Target, thiol peroxidase from Leptotrichiaceae: MKVTMAGNPITLVGNQVKVGEMAPDFKALKGDLSEFKLSDYLGKKIILTSFPSIDTGVCAIQATKFNQEISKFDDAVLITISNDLPFALNRYCGANGINNAITISDHKDVDFGMKYGMLIEELRLLSRAVFVIDKEGKLAFIEVCEEIKNEPNYEEALKVLRSI
Starting binder, a 79-residue minibinder: GSSDVEDMSDEDLEAARAAFIRKLKAFFKKKFGKNSDDPPYVRELARRYAKQYEEMTDDELREYLENYGADDVLAIFDR

Backbone model:
Amino acid sequence: MKVTMAGNPITLVGNQVKVGEMAPDFKALKGDLSEFKLSDYLGKKIILTSFPSIDTGVCAIQATKFNQEISKFDDAVLITISNDLPFALNRYCGANGINNAITISDHKDVDFGMKYGMLIEELRLLSRAVFVIDKEGKLAFIEVCEEIKNEPNYEEALKVLRSI
Amino acid sequence: GSSDVEDMSDEDLEAARAAFIRKLKAFFKKKFGKNSDDPPYVRELARRYAKQYEEMTDDELREYLENYGADDVLAIFDR
Repeated sequence: MKVTMAGNPITLVGNQVKVGEMAPDFKALKGDLSEFKLSDYLGKKIILTSFPSIDTGVCAIQATKFNQEISKFDDAVLITISNDLPFALNRYCGANGINNAITISDHKDVDFGMKYGMLIEELRLLSRAVFVIDKEGKLAFIEVCEEIKNEPNYEEALKVLRSI
Repeated sequence: GSSDVEDMSDEDLEAARAAFIRKLKAFFKKKFGKNSDDPPYVRELARRYAKQYEEMTDDELREYLENYGADDVLAIFDR
């Protein structure tokens, strides 16, 4: 797959995942610098979505859209992940009312980025993607945006979330 | 015994902040080599990402260094 950022080719590195596989467990940082683990949320349906940075407008729209939609489910969680510093994420979430998402940073170890193949080698930032994970921890949907500045297909991801 | 609380001086914190920026700049230079033709988009993202490190308050930077250790976090861009 060819991925671009503002029309410029970029290189994704790490281990790609496929629909039907168990979602790799990973560790990341919460806003208070404590450890996040994906495995702590198994048993719930999960939207896991990545983006390069909250400092771009599309990342903000993506987070806000999923934050609004996830509130309609009582058995699902929204996890947003980027390589922004936890301090920047805290300021962003407060300012934008992002209170239905677990917002985490992969900046330190890039564990998610390498395990999901989402690390942009040239920038040390994450690509824009959406993963839907069922209650057993299996990947049910994957969208990696071919042009990073474009929004993902929210309705496709939500349709799958409803079906699992 | 003395108190085990150790505060970095303002000078030490500014040195750590400068080190993050220097390593971030070196990371981008390594990936794009000696060529000054880096895409403008890449240079802008590097600037914005560096800005997050510059904008840490002294309290935030101190907490960050205390939680993870200065050597470990400075190594982030050594890959």

The binder covers a patch of the peroxidase built from several loops, two strand residues (L29 and L33) and a short helical stretch (F87, A88 and R91). Helix 2 of the binder places F27, F28 and F32 against the target's E122, L123 and R124. Helix 3 runs across the middle: Y41 and L45 meet M5, R48 hydrogen-bonds to the backbone of D55, and Q52 bonds with D55, D84 and the backbone of L85. Helix 4 supplies E60, which pairs with the target's R91, as well as Y64 and Y68, while I76 and F77 near the C-terminus lie by K108 and R124. No laboratory measurement stands behind what follows: the structures are modelled, and each effect is called from how a structure prediction model judges the interface. Each candidate is compared with the parent sequence, the best design so far, which at first is the starting binder.

The first candidate carries F77K. In the parent sequence, F77 sits in the C-terminal loop and lays its aromatic ring against the target's R124. The mutation is predicted to be strongly deleterious, and the parent sequence stays as it is. K77 finds no lasting contact, and the binder's Y68 also loses its hydrogen bond to the backbone of L33. A likely reason is that lysine brings a positive charge towards an arginine that is already positive.

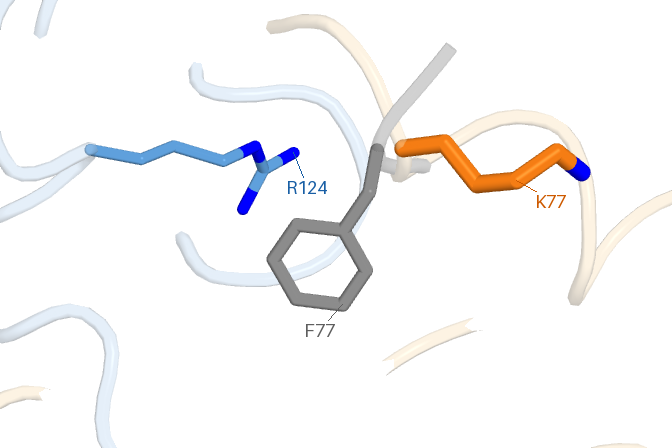
Close-up of F77K beside the target's R124, with the old side chain in gray, the new one in orange and the target in blue. The close-ups each come from a single predicted structure, whose polar contacts are dashed; the text counts only contacts that most of the models share.

F77H tests another ring at the same place, against the same R124. Predicted affinity decreases, and F77 is kept. H77 makes only a marginal contact with R124. Histidine is aromatic but smaller and more polar than phenylalanine, which probably leaves less nonpolar surface to cover the arginine.

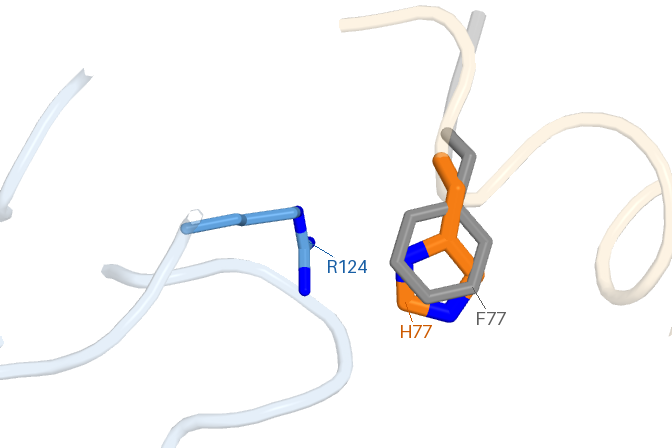
Close-up of F77H and the target's R124.

The next candidate has N67M, in helix 4. N67 rests against the target's L33, a strand residue at the edge of the site. The mutation is predicted to be neutral, so it is not carried forward. M67 touches the same leucine. Methionine is the more nonpolar partner, but any gain from that seems too small to register.

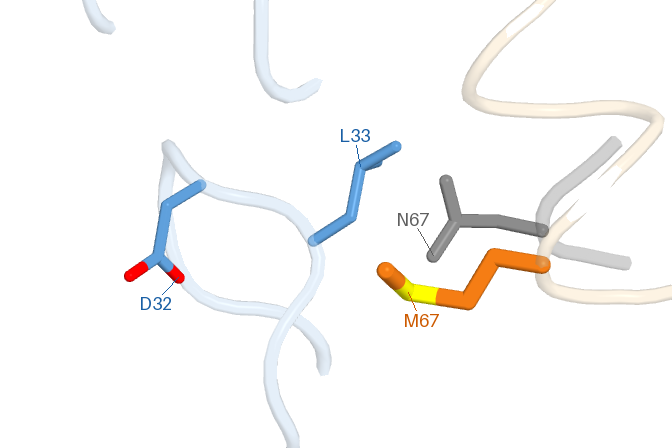
Close-up of N67M, with the target's D32 and L33.

Y53A shortens a side chain in helix 3, where Y53 lies against the target's L85. It is predicted to impair binding, and the parent sequence is retained. A53 has little left to offer L85. The binder's F20 and Y49 move onto that leucine, but M56 leaves it, and R48 trades its bond to the backbone of D55 for a salt bridge with the same residue. The loss of the large side chain is the probable cause, and the neighbours do not appear to make up for it.

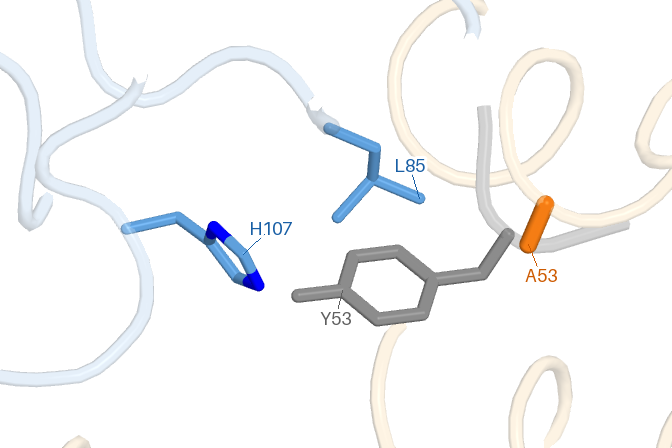
Close-up of Y53A, with the target's L85 and H107.

E63A removes a negative charge from helix 4, where E63 lies along the target's L33. The change is predicted to be tolerated, with no clear effect either way, and E63 stays. A63 scarcely reaches L33, and the binder's Y41 loses its contact with A6. The glutamate has no charged partner in the model, which may be why so little depends on it.

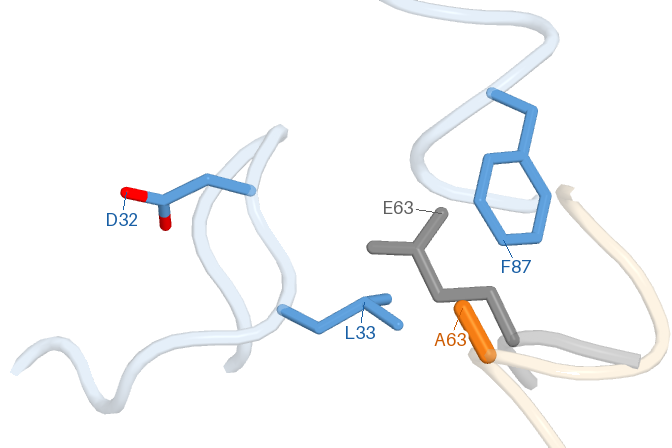
Close-up of E63A, with the target's D32, L33 and F87.

F77L returns to the loop residue that covers R124, this time with a nonpolar side chain that has no ring. It is predicted to be damaging, and F77 remains. L77 has no stable contact, and the binder's I76 also leaves R124. Elsewhere R79 gains a hydrogen bond to the backbone of K108 and a salt bridge with D109, yet the outcome is still worse. Being nonpolar is apparently not enough here; leucine lacks the broad, flat ring.

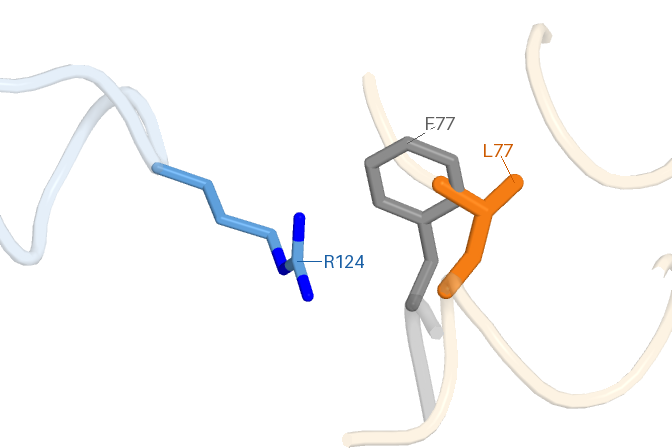
Close-up of F77L and the target's R124.

E60K reverses a charge in helix 4. E60 touches the target's F87 and forms a salt bridge with R91. Predicted affinity decreases, and the glutamate is kept. K60 still touches F87, but the salt bridge is gone, as expected when a positive side chain faces an arginine. The binder's R79 also comes close to R124, another pairing of like charges.

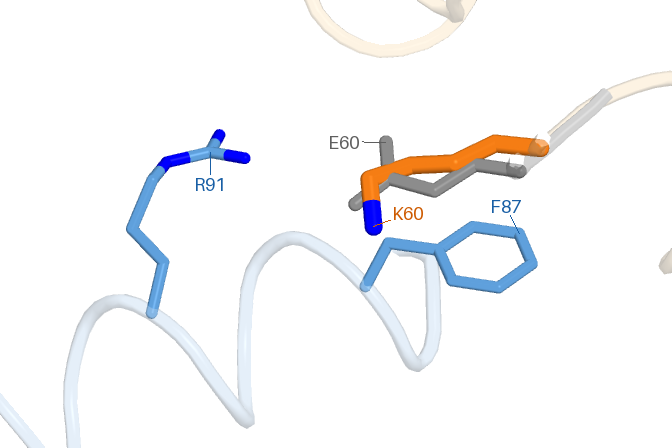
Close-up of E60K, with the target's F87 and R91.

E60I puts an uncharged, branched side chain at the same position, facing the same F87 and R91. This mutation is predicted to be severely deleterious, and it is dropped. The model no longer places the binder with any confidence, so contacts for I60 cannot be read. Isoleucine, like lysine, cannot pair with R91, which probably contributes, though that alone does not explain why it fares so badly.

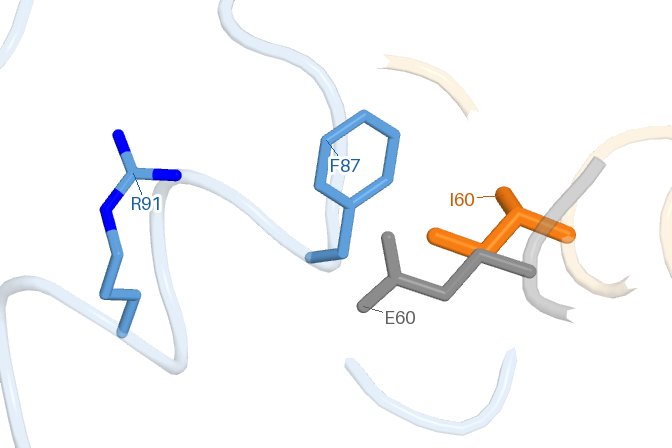
Close-up of E60I, with the target's F87 and R91.

Y68M exchanges a tyrosine near the end of helix 4. Y68 touches the target's L29, L33 and K108, and its side chain hydrogen-bonds to the backbone of L33. The mutation is predicted to improve binding, and it becomes part of the parent sequence. M68 keeps L29 and K108 but gives up L33 along with the hydrogen bond, while the binder's V73 gains a contact with K108. Methionine's flexible, nonpolar chain may suit this surface better, although the contact list alone would not foretell a gain.

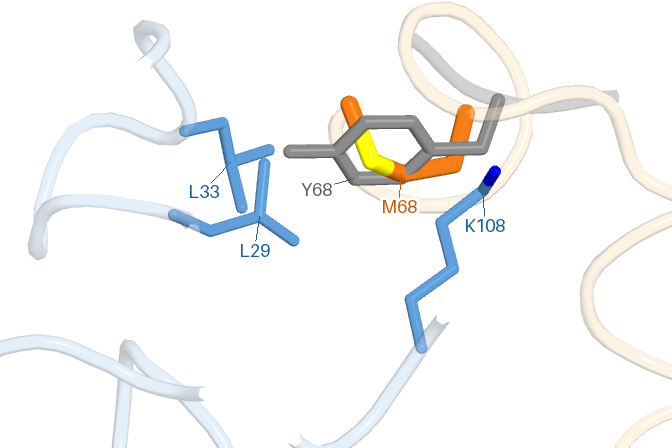
Close-up of Y68M, with the target's L29, L33 and K108.

I76M lies in helix 5, where I76 touches the target's K108 and R124. It is predicted to be strongly damaging, and I76 is kept. M76 actually reaches more of the target, adding H107 and a hydrogen bond from its own backbone to R124. The contacts therefore do not explain the loss.

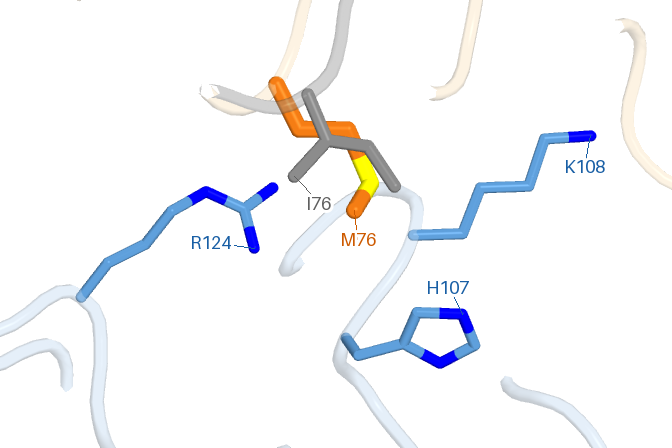
Close-up of I76M, with the target's H107, K108 and R124.

M56I changes the loop after helix 3, where M56 spans the target's L85 and F87. Binding is predicted to be impaired, and methionine stays. I56 holds L85 but not F87. Contacts also disappear at Y41, Q52 and V73 of the binder. The shorter isoleucine probably cannot cover both target residues.

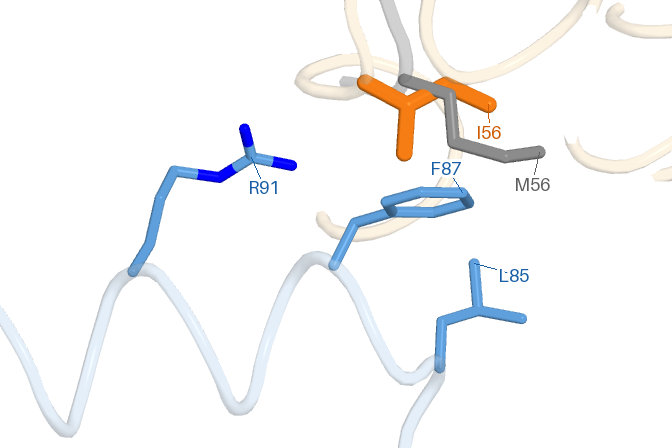
Close-up of M56I, with the target's L85, F87 and R91.

D38A alters a loop between helices 2 and 3, where D38 has no lasting contact with the target. The mutation is predicted to be advantageous and joins Y68M in the parent sequence. A38 does not touch the target either; the one new contact is between the binder's F27 and E122. The benefit must be indirect, and the contacts do not show how it arises.

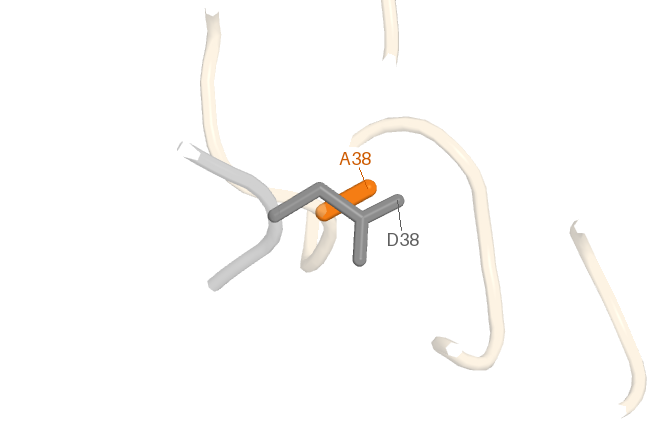
Close-up of D38A, where no target residue lies close enough to be drawn.

D72F places a large ring in helix 5, where D72 only grazes the target's K108. Predicted affinity decreases sharply, and the aspartate is retained. F72 settles against K108, but V73 and I76 of the binder both lose their hold on that lysine. The bulky newcomer seems to displace its neighbours, and it also removes a negative charge near a positive residue.

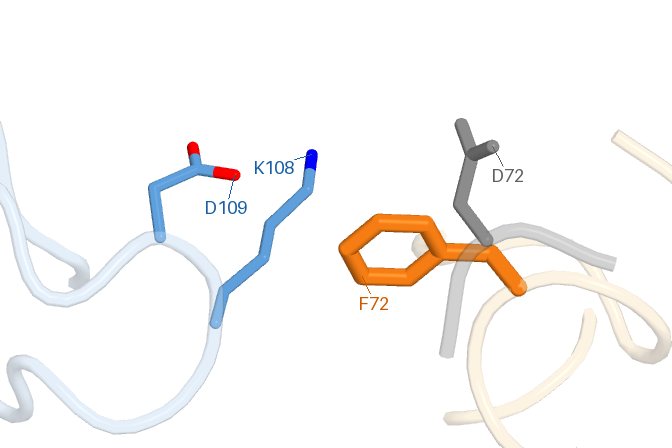
Close-up of D72F, with the target's K108 and D109.

Q52W replaces a polar residue in the middle of helix 3. Q52 hydrogen-bonds to the target's D84 and to the backbone of L85, and it also touches A88. The change is predicted to be deleterious, and the glutamine stays. W52 lies against D55, L85 and A88 but makes neither hydrogen bond, and the binder's L45 and Y49 lose M5 and N83. Greater bulk apparently does not repay the lost polar contacts.

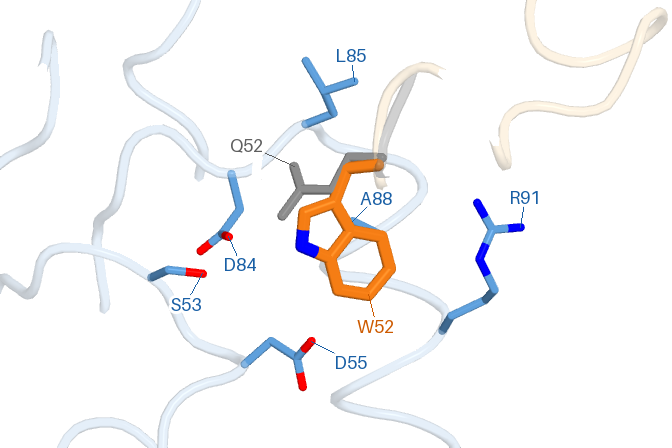
Close-up of Q52W, with the target's S53, D55, D84, L85, A88 and R91.

Y53F removes only the hydroxyl group from the tyrosine that lies against the target's L85. It is predicted to be strongly damaging, and Y53 is kept. F53 still touches L85, I76 gains a backbone hydrogen bond to R124, and V73 loses K108. Contact with L85 is thus not the whole story. The hydroxyl may matter, but the model shows no bond from it to the target.

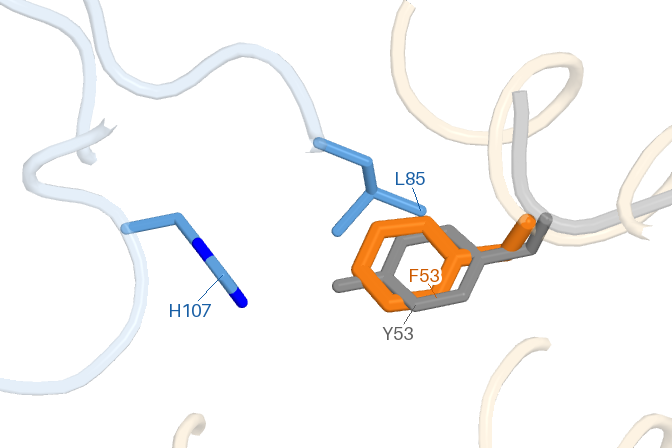
Close-up of Y53F, with the target's L85 and H107.

The best design overall is the starting binder with Y68M/D38A, and its predicted affinity is far higher than that of the start: GSSDVEDMSDEDLEAARAAFIRKLKAFFKKKFGKNSDAPPYVRELARRYAKQYEEMTDDELREYLENMGADDVLAIFDR

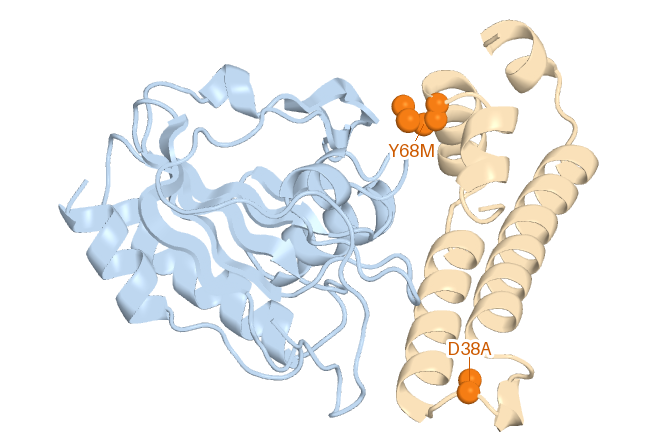
The whole final complex, with the target in pale blue, the binder in pale orange and the side chains that differ from the start as orange spheres.

For this target, the predictions favor a binder that keeps an acid facing R91, since both replacements of E60 lose the salt bridge and fare worse. They favor phenylalanine at position 77 against R124, where lysine, histidine and leucine all fall short. In the middle of the site, position 52 calls for a polar side chain that can bond with D84 and the backbone of L85, and position 56 for a long, flexible nonpolar one that spans L85 and F87. Tyrosine is preferred at position 53, although its contacts only partly show why.

Near K108, methionine at position 68 is favored over tyrosine, whereas I76 and D72 are best left alone, at least against the single replacement tried at each. Positions 63 and 67, beside L33, look permissive. D38A shows that a residue away from the interface can matter too, for reasons the model leaves open. What to avoid is clearer: positive charge near R91 or R124, bulk that costs hydrogen bonds or crowds neighbouring residues, and the assumption that more contacts mean better predicted binding.